# Covering the Sheet of a VOC Domain Protein

## The surface to be covered

The surface in question was a strand-rich face of a VOC domain-containing protein, a member of a superfamily whose enzymes often hold a metal ion. Greasy and aromatic side chains lined its middle, and charged ones surrounded them. The binder was a minibinder of 83 residues, built from helices.

Target sequence: MNDESGPIELAFPELQVADWPRAVRWYVEVLGLRLVLEDVANQFALLEAGGSRLALKAGGGGVGETPTVRLVFRVRDADAERDRLITRGSEVSPARDHPAESYRSVSLTDCERTPITLFSWLDPPNSAQA

Starting binder sequence: GAIKYVDELLKMVGDNYALRRLLIIIKNALKAGDKENAMRSAELLYENVQYLMEYGQGEEAISPADAEAIKEKIDKLKAAIAN

On the target, F12, L37, F44, L46, F119 and W121 formed the greasy ground. Around them stood the acids E38, D39 and E101 and the bases R34, R53 and R74. The binder met this face mainly with helices 2 and 3. Its Y17 lay among the aromatics, its R21 bridged D39 and E101, and its R40 paired with E38.

The binding effects described here are plausible, but they and the structures are computed predictions, not measurements.

Each variant was built on the best design so far, which at first was the starting design.

## Helix 2 and the loop near R53

The first variant was R20H + R40I, and its predicted effect was weaker binding than the best design so far, which stayed in place. On helix 2, R20 had packed on the target's W121 and P125 and hydrogen-bonded to the backbone of D123. On helix 3, R40 had formed a salt bridge with the target's E38. The new side chains could not be placed reliably, but isoleucine carries no charge to answer E38, which may have contributed.

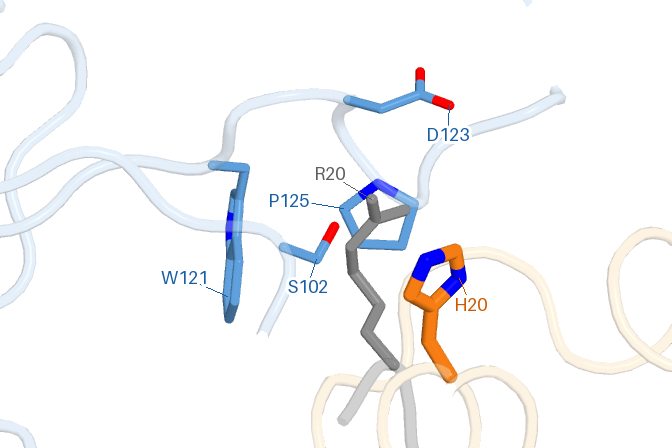
Close-up of R20H near target residues S102, W121, D123 and P125, with the old side chain in gray, the new one in orange and the target's residues in blue. The close-ups each come from a single predicted structure, whose polar contacts are dashed; some don't hold up in repeat predictions, and the text doesn't count them.

Next came A18F + E59K. Introduced into this binder, the pair was predicted to be a setback for binding, and it was not kept. A18, on helix 2, had only light contact with the target's V36, L37, L46 and R53. E59, in a loop, sat near the target's E9, acid facing acid. Lysine might have been expected to ease that repulsion. Phenylalanine is far bulkier than alanine and may not have fitted, though without a trustworthy pose this remains a guess.

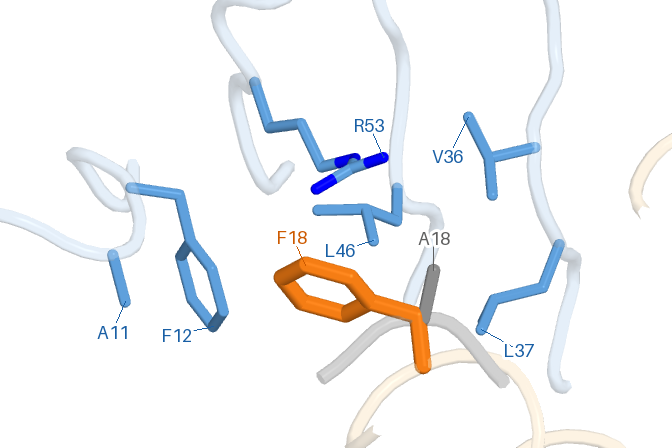
Close-up of A18F, with target residues A11, F12, V36, L37, L46 and R53.

N16L + R21Y was evaluated for its effect on binding to the target, and the computed call was unfavorable; the best design so far was unchanged. N16, in a loop, had made no lasting contact. R21, on helix 2, had packed on the target's L37, D39, F44 and E101, with salt bridges to D39 and E101. Tyrosine lacks the positive charge those acids had been paired with, a likely part of the loss. The variant's own contacts were unresolved.

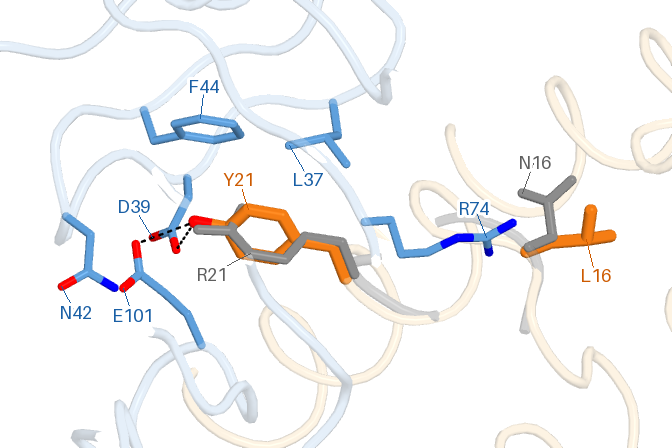
Close-up of R21Y and N16L, with target residues L37, D39, N42, F44, R74 and E101.

The Y17W + E60Q variant was predicted to show weaker binding than the best design so far, and was set aside. Y17, on helix 2, had packed on the target's F12, L46, F119 and W121, while the loop residue E60 had a salt bridge with the target's R53. Tryptophan is aromatic too, but larger, so a poorer fit is possible; glutamine gave up the charge facing R53. No dependable pose showed which edit mattered.

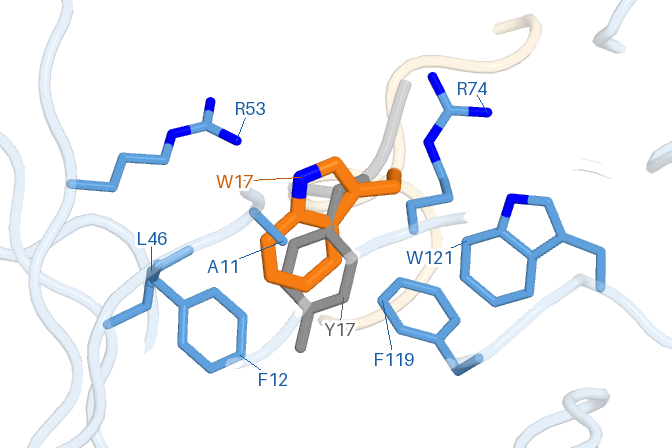
Close-up of Y17W, with target residues A11, F12, L46, R53, R74, F119 and W121.

With R21Y + E60W, introduced into this binder, the prediction was a large setback for binding, so the design did not change. Both positions had carried charge: R21 against the target's D39 and E101, E60 against its R53. Tyrosine and tryptophan are uncharged, so the likeliest cost was lost charge pairing, but the edits came together and the new contacts were not resolved.

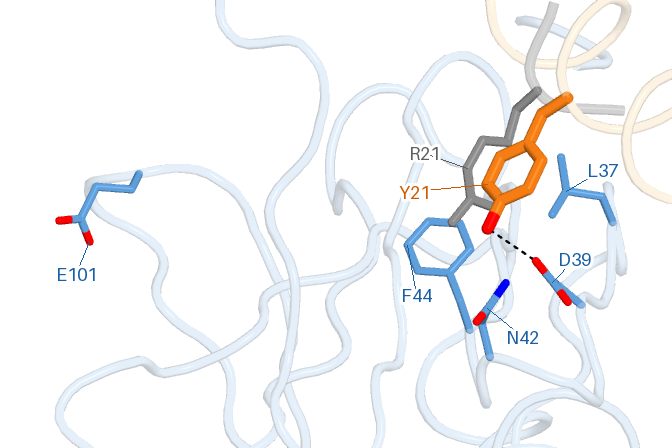
Close-up of R21Y, with target residues L37, D39, N42, F44 and E101.

## Where helices 2 and 3 meet V36 and L37

A18V + N48E was evaluated for its effect on binding to the target, and the predicted call was neutral, so it was not carried forward. On helix 2, V18 packed on the target's V36 and L37, where alanine had made only slight contact. On helix 3, N48 had hydrogen-bonded to the target's R34 and to the backbone of V36; E48 formed a salt bridge with R34 instead. One kind of polar contact may simply have been traded for another.

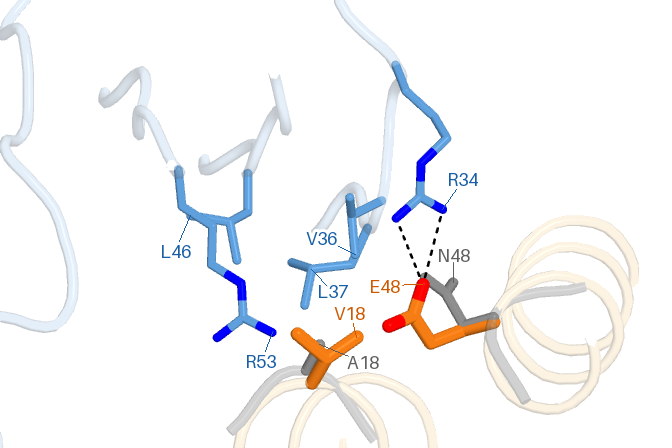
Close-up of A18V and N48E, with target residues R34, V36, L37, L46 and R53.

The R21Y + L22F variant was predicted to show much weaker binding than the best design so far, which stood. L22, beside R21 on helix 2, had packed on the target's L37. Tyrosine again took away the positive charge near D39 and E101, a probable contributor. Phenylalanine kept a greasy surface but added bulk, and its share could not be separated, since the pose was uncertain.

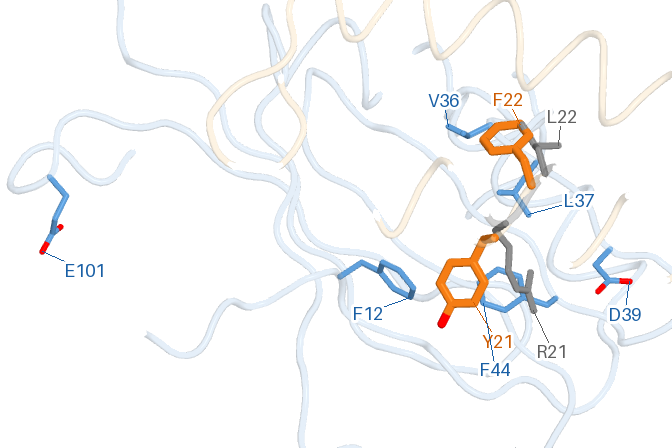
Close-up of R21Y and L22F, with target residues F12, V36, L37, D39, F44 and E101.

A18S + L44F, introduced into this binder, was predicted to be a neutral change for binding, and it was left out. S18 kept the same light contacts with the target's V36, L37, L46 and R53 that alanine had made. On helix 3, L44 had grazed the target's L35, V36 and L37, and F44 packed on L35. That extra packing evidently brought no predicted gain, and the contacts do not say why.

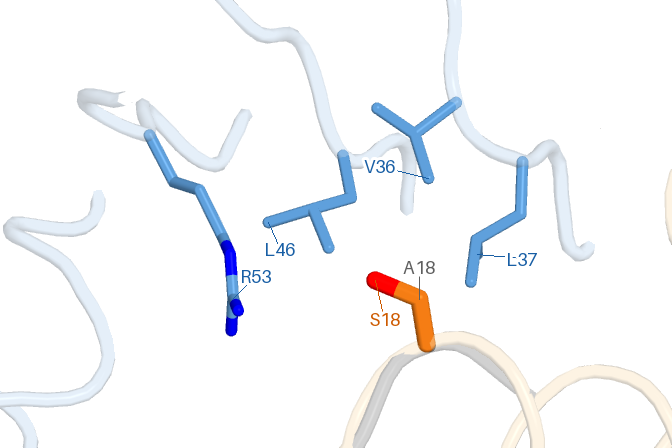
Close-up of A18S, with target residues V36, L37, L46 and R53.

L22F + E60D was evaluated for its effect on binding to the target, and the computed call was unfavorable; it was not adopted. L22 had packed on the target's L37, and E60 had paired with its R53. Aspartate keeps the negative charge but is shorter, so its reach may have suffered, while phenylalanine is bulkier than leucine. With no reliable pose, the blame stayed shared.

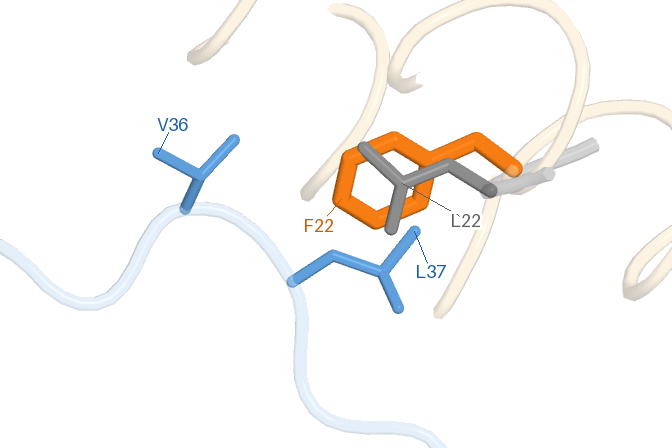
Close-up of L22F, with target residues V36 and L37.

For the A18S + I25M variant, the model predicted weaker binding than the best design so far, and it was dropped. Serine at 18 had already appeared in a variant predicted to be neutral, so suspicion leaned toward I25, a helix 2 residue that had packed on the target's D39. Methionine is greasy but more flexible, which may have cost something. The new contacts were not resolved.

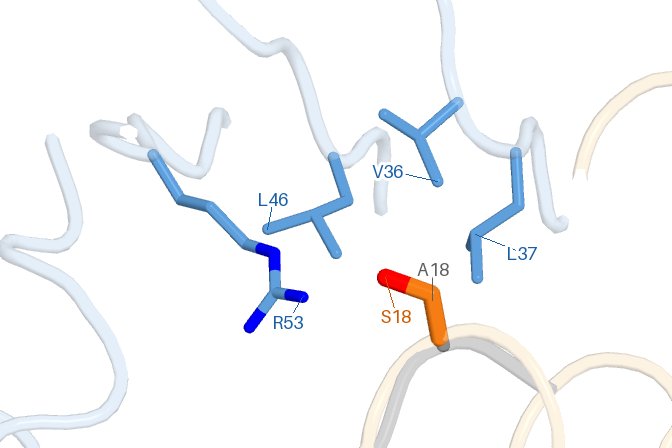
Close-up of A18S, with target residues V36, L37, L46 and R53.

Then came N48E + Q50E, both on helix 3. Introduced into this binder, the pair was predicted to be a large improvement for binding, and it became the best design so far. The binder's E48 formed salt bridges with the target's R34 and R53 and packed on V36; the second bridge probably helped. E50 touched nothing steadily, as Q50 had not. Meanwhile the binder's E60 lost its own bridge to R53. Since N48E had looked neutral beside A18V, the credit cannot go to it alone.

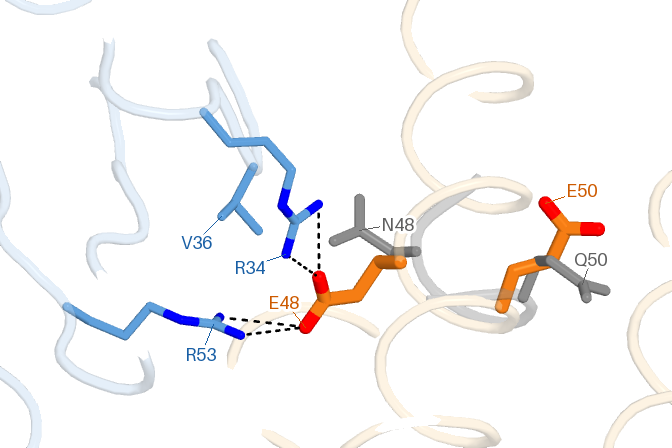
Close-up of N48E and Q50E, with target residues R34, V36 and R53.

## From the D39 side to the R74 side

R21H + I25L was evaluated for its effect on binding to the target, and the predicted call was strongly unfavorable, so the best design so far held. H21 packed on the target's L37 and F44, but the salt bridges from R21 to D39 and E101 were gone. Histidine is mostly neutral near physiological pH, which fits that loss. L25 kept its packing on D39 but not on L37, so both edits may have counted.

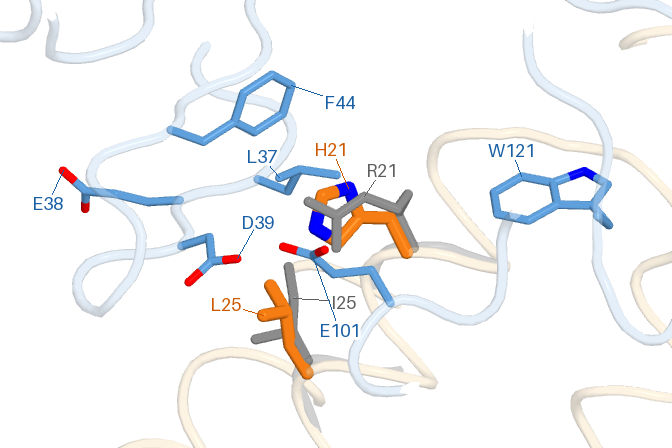
Close-up of R21H and I25L, with target residues L37, E38, D39, F44, E101 and W121.

The N37E + Y51W variant, with both edits on helix 3, was predicted to show stronger binding than the best design so far, and was carried forward. Y51 had packed on the target's R34 and E48 and hydrogen-bonded to that E48. W51 gave up the hydrogen bond but packed on R34, E48 and G51. Its larger aromatic surface may have helped. E37 only brushed the target's E38, another acid, so it offered no evident reason for the gain.

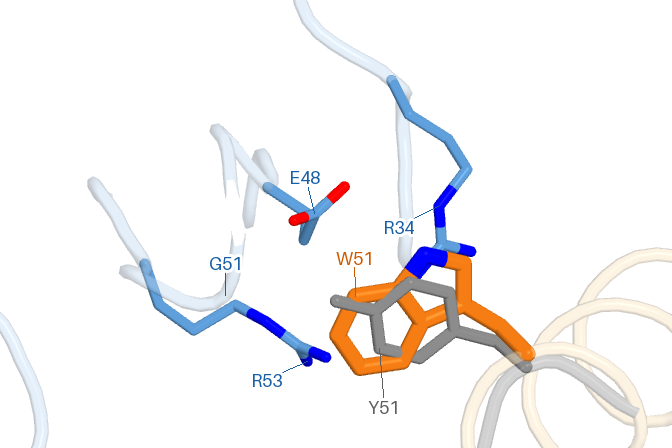
Close-up of Y51W, with target residues R34, E48, G51 and R53.

Y17H + I24W, introduced into this binder, was predicted to be a large setback for binding, and was rejected. H17 still packed on the target's F12, F44, F119 and W121 but lost L46. On helix 2, I24 had packed on the target's E101 and S102; W24 kept only S102, adding a hydrogen bond to it. Histidine is smaller and more polar than tyrosine, a poorer match for greasy ground, though W24 may share the blame.

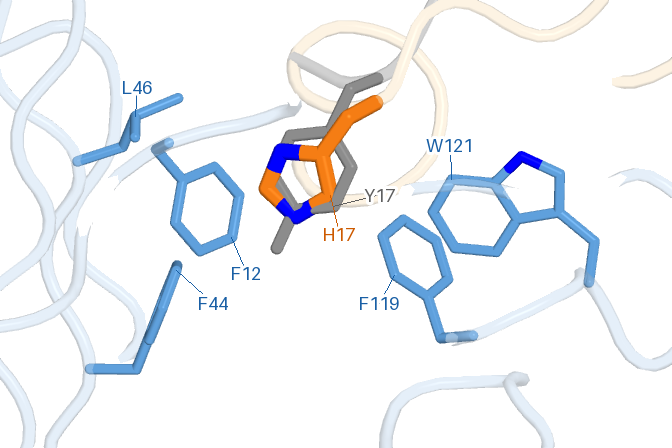
Close-up of Y17H, with target residues F12, F44, L46, F119 and W121.

D15S + L52A was evaluated for its effect on binding to the target, and the computed call was strongly unfavorable; nothing was carried forward. The loop residue D15 had packed on the target's W121, whereas S15 made a backbone hydrogen bond to R74. On helix 3, L52 had lightly touched the target's R53, and A52 lost even that. Nearby, the binder's E48 no longer packed on V36, nor W51 on R34. Serine also lacks aspartate's negative charge, a possible cost beside R74.

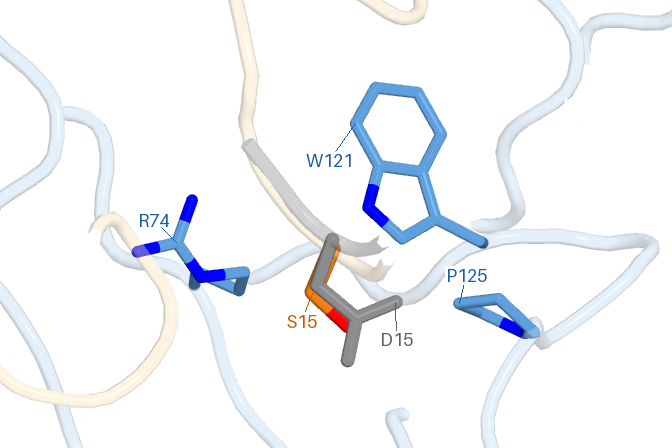
Close-up of D15S, with target residues R74, W121 and P125.

## From W121 back to L37

The R20H + I24S variant was expected to show much weaker binding than the best design so far, which remained. H20 still packed on the target's W121, as R20 had. S24 hydrogen-bonded to the target's S102 but lost the packing on E101 and S102 that I24 had provided. Serine is small and polar, so lost greasy surface is a reasonable suspect, though R20H cannot be cleared.

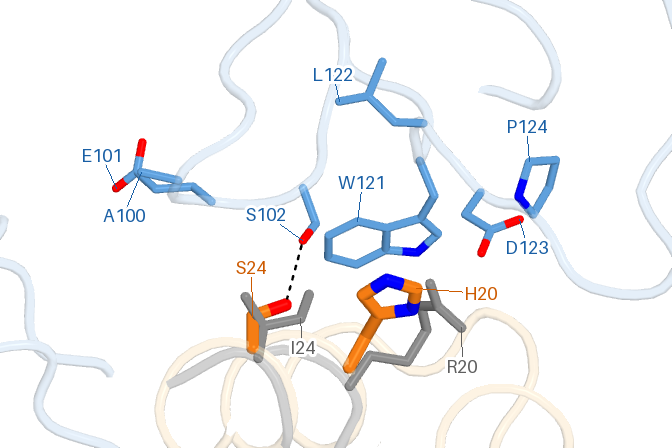
Close-up of R20H and I24S, with target residues A100, E101, S102, W121, L122, D123 and P124.

Next was K4E + I25V. Introduced into this binder, the pair was predicted to be an improvement for binding, and it became the best design so far. K4, on helix 1, had no steady contact with the target, and neither did E4. V25 packed on the target's D39 but no longer on L37, while the binder's R21 now packed on both. The smaller valine may have left R21 more room, but the contacts do not settle which edit was responsible.

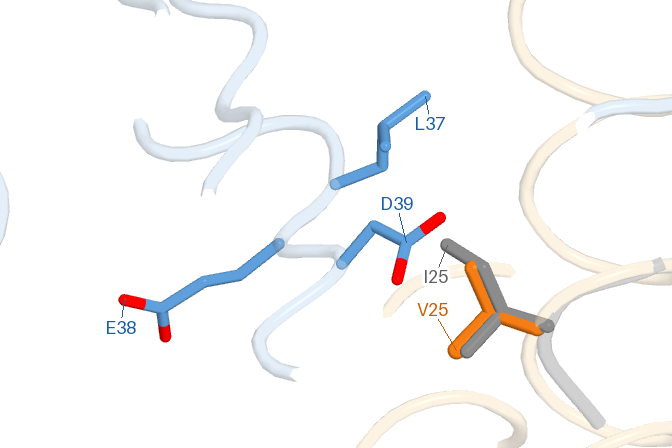
Close-up of I25V, with target residues L37, E38 and D39.

L22A + R40M was evaluated for its effect on binding to the target, and the predicted call was strongly unfavorable, so it was discarded. A22 still packed on the target's L37, though alanine offers less surface. M40 made no steady contact, where R40 had packed on the target's E38 and formed a salt bridge with it. Losing that charge pair is the plainest likely cause, without excluding L22A.

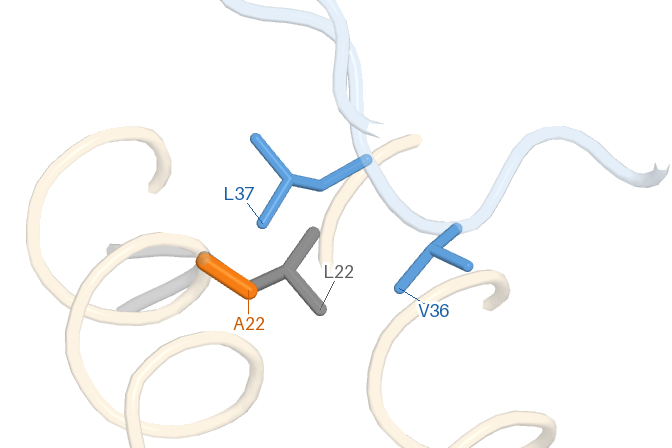
Close-up of L22A, with target residues V36 and L37.

The R21Y + L22A variant was predicted to show much weaker binding than the best design so far, which was kept. R21 had packed on the target's L37, D39, E101 and W121 and bridged both acids; L22 had packed on L37. Tyrosine could not replace the positive charge, and alanine is smaller than leucine, so either edit could have hurt. The variant's pose was not dependable enough to say more.

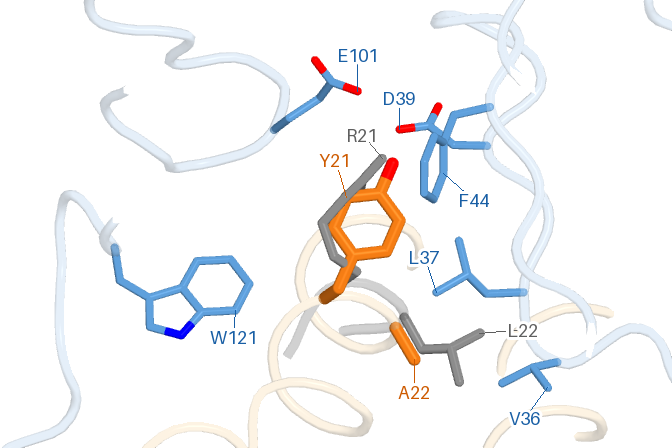
Close-up of R21Y and L22A, laid onto the earlier design's pose, with target residues V36, L37, D39, F44, E101 and W121.

## The finished interface

The overall best was the design carrying K4E, I25V, N37E, N48E, Q50E and Y51W, predicted to bind far better than the starting design.

Final binder sequence: GAIEYVDELLKMVGDNYALRRLLIVIKNALKAGDKEEAMRSAELLYEEVEWLMEYGQGEEAISPADAEAIKEKIDKLKAAIAN

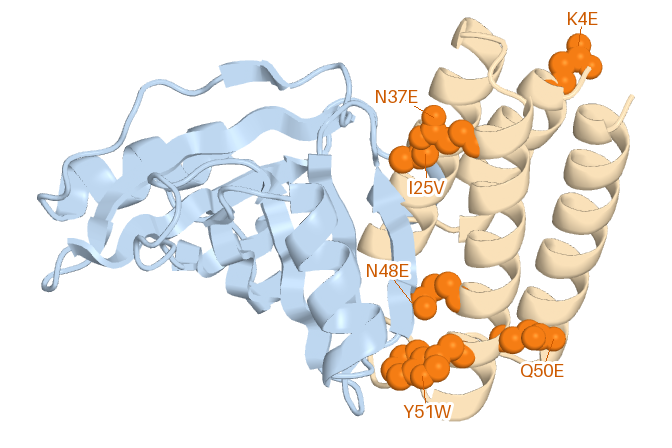
The whole final complex, with the target in pale blue, the binder in pale orange and the side chains that differ from the start as orange spheres.

## What this target wants from a binder

The predictions favor a positive charge at binder position 21, between the target's D39 and E101. Every tyrosine or histidine variant there ranked lower, though always with a second edit. Arginine at 40, facing E38, followed the same pattern, with the same doubt. Arginine at 20 also looks worth keeping beside W121.

For the greasy ground, they favor tyrosine at 17, leucine at 22 and isoleucine at 24; each replacement tried came in a losing pair. Position 18 seems to tolerate small side chains, with phenylalanine doubtful. At 25, valine arrived with a predicted gain, while leucine and methionine arrived with predicted losses.

On helix 3, glutamate at 48 suits the target's R34 and R53, though its predicted benefit appeared only alongside Q50E. Tryptophan at 51 suits the surface around R34, E48 and G51, though it came with N37E. Aspartate at 15 is best left alone near R74.

What to avoid, on these predictions, is removing charge opposite D39, E101 or E38, or trading greasy surface for small polar groups. Position 60 remains open: its edits all came in losing pairs, yet the design was predicted to improve even as E60 lost its bridge to R53. In the final model, E59 and E60 both lie near the target's E9, acid against acid. That looks like a weakness, but the one attempt to reverse the charge at 59, made together with A18F, brought no predicted gain.